Designing a nanobody against a YraN family protein

The target is a YraN family protein from Coriobacteriia: MADDLKTGDRMARAAMTTEPMAKKIAERYLASRGYEILARDWRCGGESVDIVAKDGDVAVLVDVAAGGGELGGEFAEVEAAADRLVRAAELFCDRFDIERGACRIDCLRFRLRDRDHATIRHYIGAGGVEPAC

The starting nanobody, numbered sequentially along its chain: QVQLVESGGGSVQAGGSLRLSCAASGYSISTARMAWFRQAPGKGDERVAVITVFLSKTNYADSVKGRFTISQDNAKNTVYLQMNSLKPEDTALYYCASLPINSPALGYSNWGQGTQVTVSS

Backbone model:
């Protein structure tokens, strides 16, 4: 349900106590949704991406962070995070000869409920994949 | 540690076929972009076929389109170049190259030593 591009007050994104745990949770979530994990901590040209995955024939660049608080603030934060990944998506597509439309930016925002459980919000296509002409 | 070893080169008459193999070790090709290049006498390097393995997306030089097919076998960690309807102008030293998804390199990060293909009239 990528759709609500929103700016507003920031939510605490990085207050997460264990970022490696967040990425493990994200990978398990994506795998449970049928995504194939292609790379972790992908870097190119000064850009970095937490997870690169495959959803069918679409390459997906995934930004992972702790979420929390009100959805309105989170939407704005997600939009900003996805905007930061636009160049990474361009570099990824150029490097692997992929049409930009076959590459997508998603954001995962999670909140730990306890050691073994998290609430996950998945923002599919958060990067406004379509052209900024 | 990462190695690419080509095989399958040789001599054939025009109209013949050959299949080249590029066996990778030290990493998995399943998340790589792999390519075949050739260097003909008196010419620069030409990229003849590319496969982005994790999306199974291929691309070919116009000079070989319809005659050459690049393919993969992830279980054998190997990429192939099936060359059909060979012409004397296909005579070249054929190399494979690799760009793993996590490579920091600007271009292809690993290269094979090449295998000679000679096509006689």
């Amino acid at each position: 349900m990528a759709d609500d591009l929103k700016t507003g007050d920031r939510m605490a994104r990085a207050a997460m106590t264990t970022e490696p745990m967040a990425k493990k949770i994200a990978e398990r979530y994506l795998a449970s949704r049928g995504y194939e994990i292609l790379a972790r901590d992908w870097r190119c040209g000064g850009e970095s991406v937490d997870i690169v995955a495959k959803d069918g024939d679409v390459a997906v660049l995934v930004d992972v962070a702790a979420g929390g608080g009100e959805l309105g603030g989170e939407f704005a934060e997600v939009e900003a995070a996805a905007d930061r990944l636009v160049r990474a998506a361009e570099l990824f597509c150029d490097r692997f000869d992929i049409e930009r439309g076959a590459c997508r930016i998603d954001c995962l925002r999670f909140r730990l409920r306890d050691r073994d459980h998290a609430t996950i919000r998945h923002y599919i296509g958060a990067g406004g994949v379509e052209p900024a002409c | 540690q990462v190695q690419l070893v080509e095989s399958g080169g040789g001599s054939v008459q025009a109209g013949g076929s050959l299949r080249l193999s590029c066996a990778a070790s030290g990493y998995s090709i399943s998340t790589a972009r792999m390519a075949w290049f050739r260097q003909a006498p008196g010419k620069g390097d030409e990229r003849v076929a590319v496969i982005t393995v994790f999306l199974s997306k291929t691309n070919y030089a116009d000079s070989v389109k319809g005659r050459f097919t690049i393919s993969q076998d992830n279980a054998k960690n190997t990429v192939y170049l099936q060359m059909n309807s060979l012409k004397p102008e296909d005579t070249a030293l054929y190399y494979c190259a690799s760009l793993p998804i996590n490579s920091p390199a600007l271009g292809y990060s690993n290269w094979g030593q090449g295998t000679q293909v000679t096509v006689s009239s």

Every structure and binding outcome here is computed rather than measured.

1. Problem: In the binder's CDR3, Leu99 rests on target Arg95 and Phe96, and Ser103 hydrogen-bonds to the Arg95 backbone. What does L99V/S103W do? Solution: The predicted effect is negative. Trp103 keeps the hydrogen bond, but the shorter Val99 no longer reaches Phe96, a plausible cause.

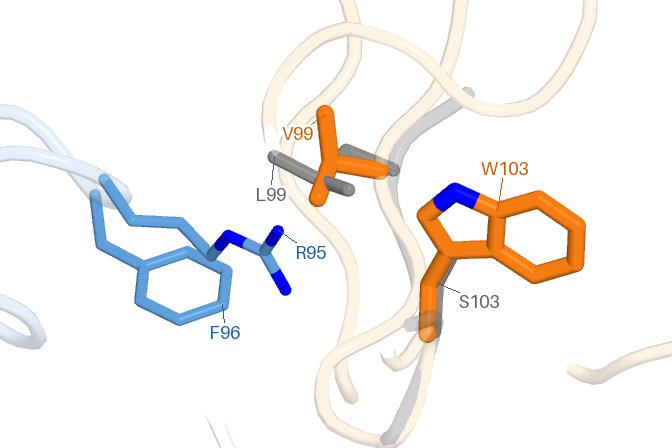
L99V/S103W beside target Arg95 and Phe96, with old side chains gray, new ones orange and target residues blue. Here and below, any dashes link polar atoms that lie close in one sampled model; the description keeps to bonds found in a majority of the models.

2. Problem: Binder Ile101 nestles against target Leu38, Ala39, Phe92 and Phe96, with a backbone hydrogen bond to Trp42. How does L99R/I101L fare, changing it along with Leu99? Solution: It comes out far behind in the prediction, with no reliable binding geometry. Arg99 may be repelled by target Arg95, though the substitutions cannot be judged separately.

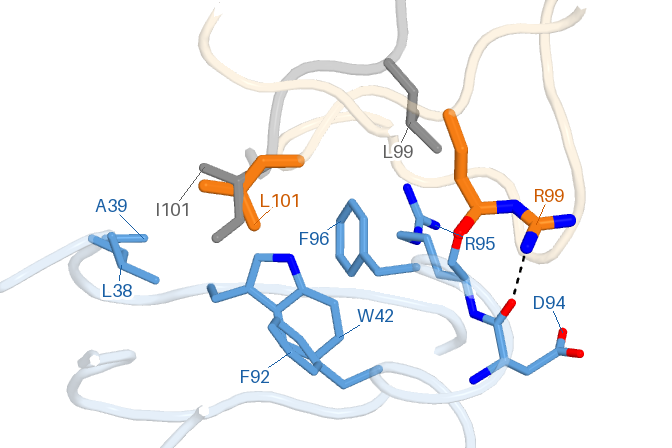
L99R/I101L with target Leu38, Phe92, Arg95 and Phe96.

3. Problem: Asn59 in CDR2 hydrogen-bonds to target Asp97. What happens with N59P/I101V, which also trims the binder's hydrophobic contact at 101? Solution: Predicted affinity decreases sharply, and the binder's placement becomes uncertain. Proline cannot replace that hydrogen bond and valine fills less space, so either could be responsible.

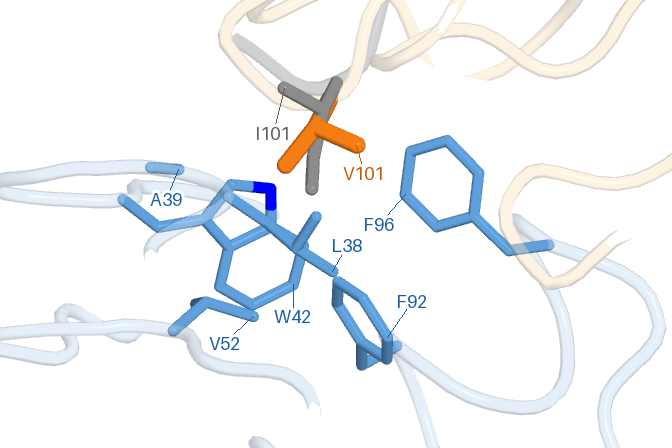
I101V among target Leu38, Ala39, Phe92 and Phe96.

4. Problem: Binder Pro104 and Leu106 only graze target Arg95. Does P104S/L106P matter? Solution: The predicted effect is positive, and this becomes the current lead. Both new residues still just brush Arg95, so contacts do not explain the gain. Moving the proline may alter the loop's preferred shape.

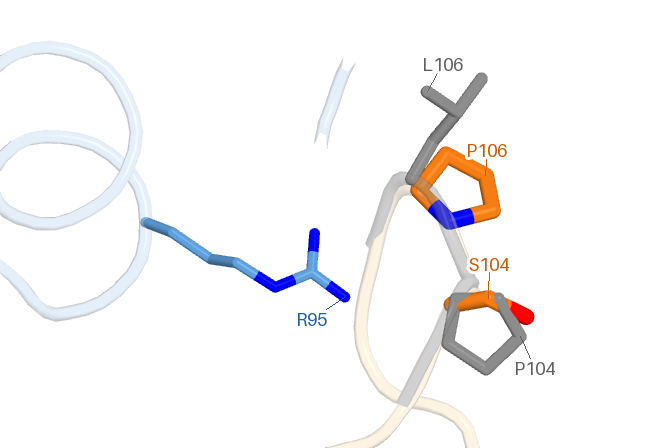
P104S/L106P near target Arg95.

5. Problem: Binder Ile101 sits on the hydrophobic patch around target Phe92, while Ser104 skims Arg95. What about I101L/S104E? Solution: The variant ranks worse than the current lead. Leu101 keeps the old contacts and adds packing on target Trp42, while Glu104 only grazes Arg43 and Arg95. Nothing there clearly accounts for the loss.

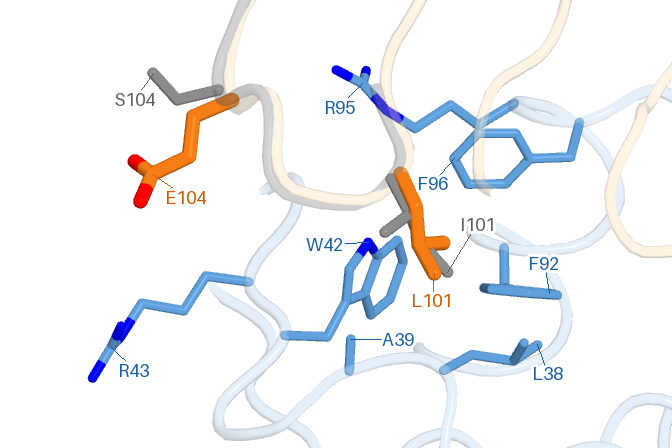
I101L/S104E with target Trp42, Arg43, Phe92 and Arg95.

6. Problem: Binder Leu55 lies against target Lys54, Asp57 and Ile98. How does L55F/I101L do, enlarging it while reshaping Ile101 on the hydrophobic patch? Solution: Predicted affinity decreases. Phe55 additionally reaches target Leu38, Val58 and Ala59, and Leu101 again meets Trp42, but binder Phe54 loses target Ile98. The larger ring may disturb its neighbour, although I101L could also be costly.

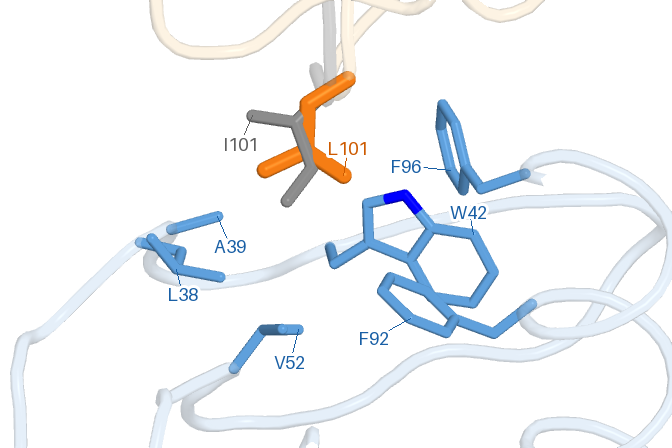
I101L with target Leu38, Trp42, Phe92 and Phe96.

7. Problem: Binder Leu99 spans target Arg95 and Phe96. What does L99Q do alone? Solution: It comes out behind in the prediction. Gln99 keeps Arg95 but loses Phe96, even as binder Arg33 gains a salt bridge with target Asp97. Leucine's nonpolar tip probably suits the aromatic ring better than an amide does.

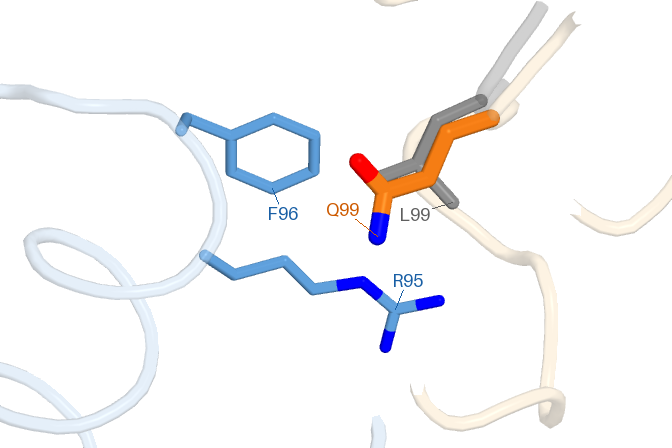
L99Q beside target Arg95 and Phe96.

8. Problem: Val53 in CDR2 makes no lasting contact with the target. What is the effect of V53T? Solution: Predicted affinity increases, making this the current lead. Thr53 makes no lasting contact either, so the benefit is presumably indirect. A hydroxyl on a similarly shaped side chain may suit this spot in the loop.

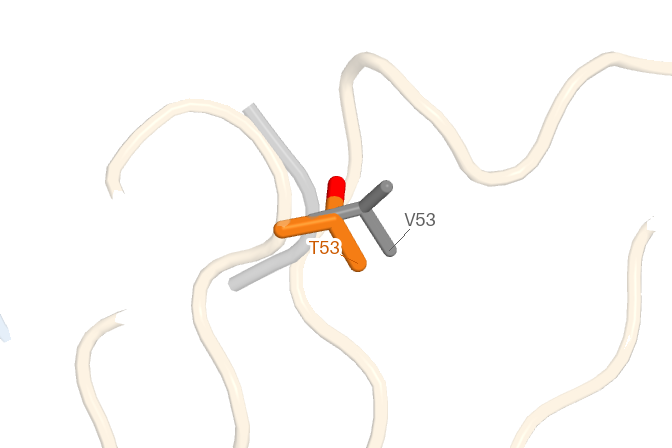
V53T, with no target residue close enough to draw.

9. Problem: Beside the well-packed Ile101, binder Asn102 lightly touches target Ala39, Arg40 and Trp42. How does I101T/N102K fare? Solution: The predicted effect is strongly negative. Thr101 hydrogen-bonds to the target's Leu38 backbone, but its packing shrinks to Phe96 and the Trp42 hydrogen bond disappears. Lys102 only brushes Ala39. Lost hydrophobic coverage is the likeliest explanation.

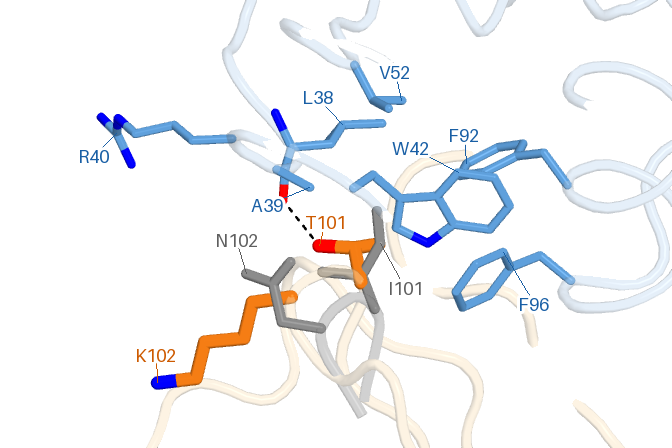
I101T/N102K with target Leu38, Ala39, Arg40 and Phe96.

10. Problem: In the current lead, Leu55 leans on target Asp57 and Ile98, and Ser103 bonds to the Arg95 backbone. What follows from L55T/S103A? Solution: The pair ranks far worse. Ala103 preserves the hydrogen bond, which must therefore use the binder's main chain, while Thr55 retains only Ile98. That points tentatively to the shorter, more polar residue at 55.

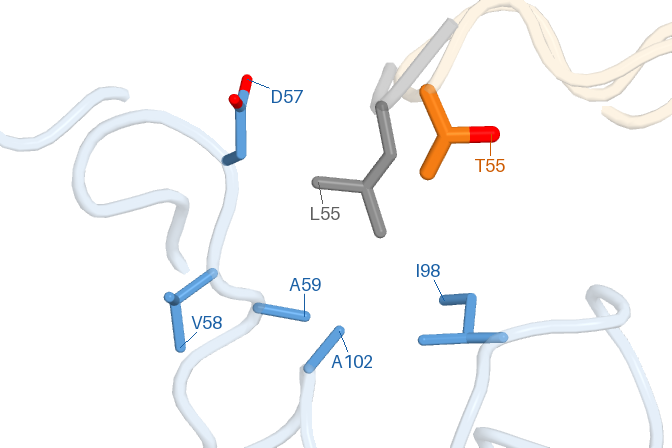
L55T near target Asp57 and Ile98.

11. Problem: Binder Phe54 packs against target Leu38, Phe92, Phe96 and Ile98, and its backbone bonds to target Lys54. Binder Val50 just skims Asp97. What does V50N/F54H do? Solution: Predicted affinity decreases steeply. Asn50 hydrogen-bonds to Asp97, and binder Arg33 and Thr52 gain packing, but His54 loses Phe92 and Ile98 while binder Leu99 slips off Phe96. A smaller, polar ring probably fits this oily site poorly.

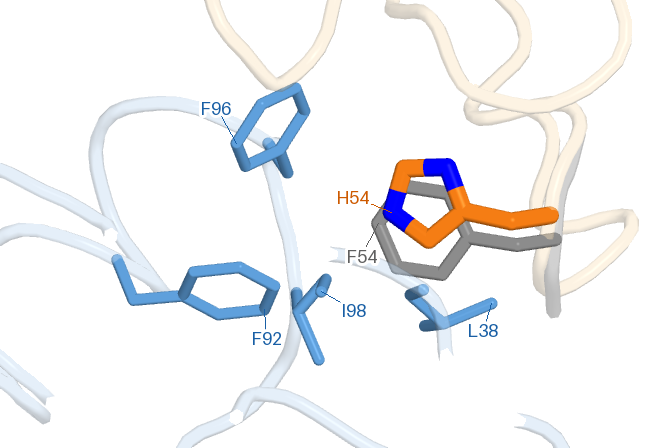
F54H with target Leu38, Phe92, Phe96 and Ile98.

12. Problem: Ala32 in CDR1 has no persistent target contact. Does A32S change anything? Solution: The predicted effect is neutral, and the current lead stays. Ser32 does not engage the target either, so its hydroxyl apparently has little to offer.

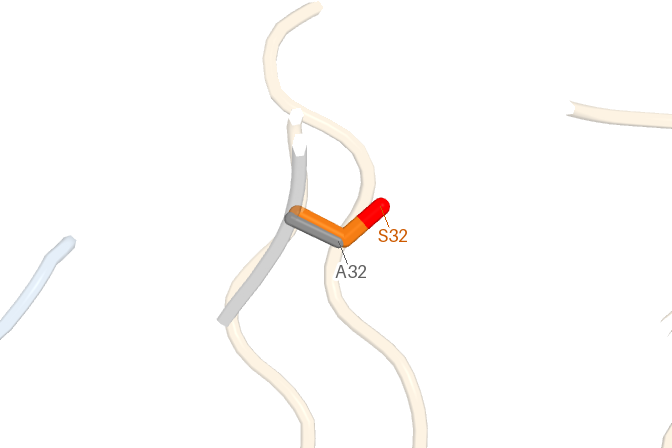
A32S, with no target residue within drawing range.

13. Problem: Binder Leu99 touches target Arg95 and Phe96, and Ser104 grazes Arg95. How does L99F/S104E compare? Solution: It comes out behind in the prediction. Glu104 merely brushes target Arg43, and Phe99 loses Phe96, as valine and glutamine did. Leucine's shape may matter as much as its hydrophobicity, though S104E could share the blame.

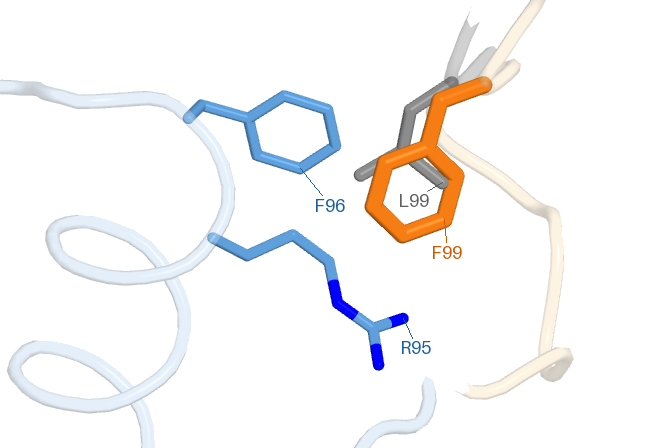
L99F beside target Arg95 and Phe96.

14. Problem: Binder Arg33 hydrogen-bonds to the target's Arg95 backbone and rests on Phe96, while Ser109 makes no regular contact. What about R33L/S109P? Solution: Predicted affinity increases, giving a new current lead. Leu33 gives up the hydrogen bond but keeps Phe96, and the binder's framework Arg47 forms a salt bridge with target Asp97. That bridge may help, or Pro109, still out of contact, may stiffen CDR3.

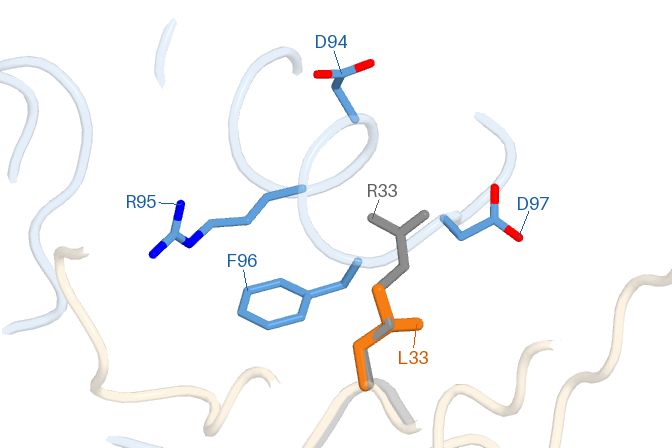
R33L with target Arg95, Phe96 and Asp97.

15. Problem: Binder Leu33 now sits on target Phe96, and Leu55 on target Lys54, Asp57 and Ile98. How does L33I/L55E fare? Solution: It ranks far worse, and no dependable complex is predicted. Glu55 would put a negative charge near Asp57 and nonpolar Ile98, a plausible cause, though isoleucine's different branching may contribute.

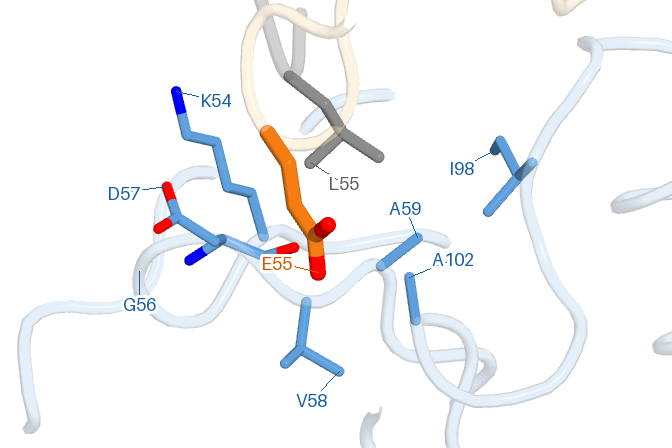
L55E laid onto the earlier design's pose, near target Lys54, Asp57 and Ile98.

16. Problem: Binder Ser104 and Pro106 lightly touch target Arg95. What happens when S104P/P106L restores the starting residues? Solution: Predicted affinity is about unchanged, so the current lead is kept. The restored residues likewise only graze Arg95, and the advantage seen in round 4 is not evident in this background.

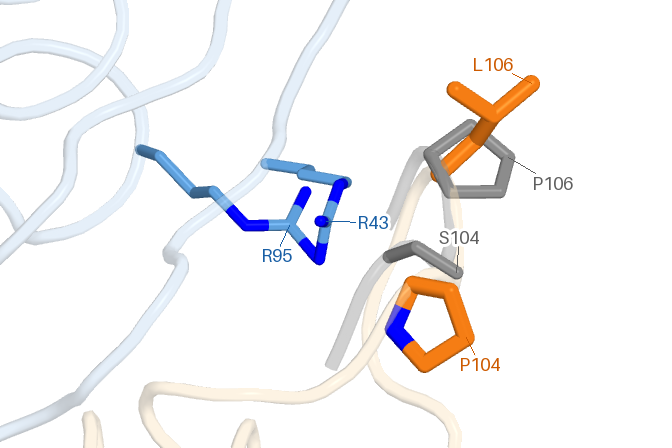
S104P/P106L near target Arg43 and Arg95.

The best design comes from round 14 and carries R33L/V53T/P104S/L106P/S109P. It comes out far ahead of the start in the prediction, with a confidently modelled interface.

Its sequence is: QVQLVESGGGSVQAGGSLRLSCAASGYSISTALMAWFRQAPGKGDERVAVITTFLSKTNYADSVKGRFTISQDNAKNTVYLQMNSLKPEDTALYYCASLPINSSAPGYPNWGQGTQVTVSS

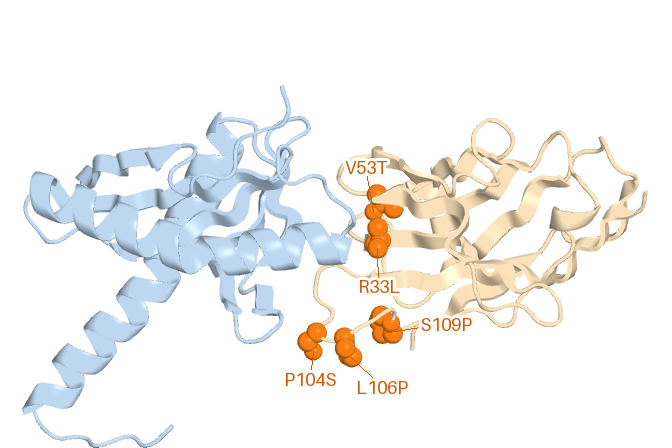
The final complex, with the target pale blue, the binder pale orange and side chains that differ from the start as orange spheres.

The predictions favor a binder that covers the target's hydrophobic patch of Leu38, Phe92, Phe96 and Ile98 with well-fitted nonpolar side chains. Binder Phe54 and Ile101 carry the centre, Leu33 and Leu99 meet Phe96, and Leu55 covers the edge by Asp57. Hydrogen bonds surround this core, from binder 54 and 101 to target Lys54 and Trp42, from Thr52 to the Phe96 backbone, and from Ser103 and Ala105 to the Arg95 backbone. Binder Arg47 supplies a positive partner for target Asp97.

The predictions disfavor polar or charged replacements at binder 54, 55, 99 and 101, and even nonpolar swaps at 55, 99 and 101 ranked worse, though most of this evidence comes from paired substitutions. Extra contacts alone do not ensure a predicted gain. The favored route is to preserve that core and adjust the residues around it, as with Thr53.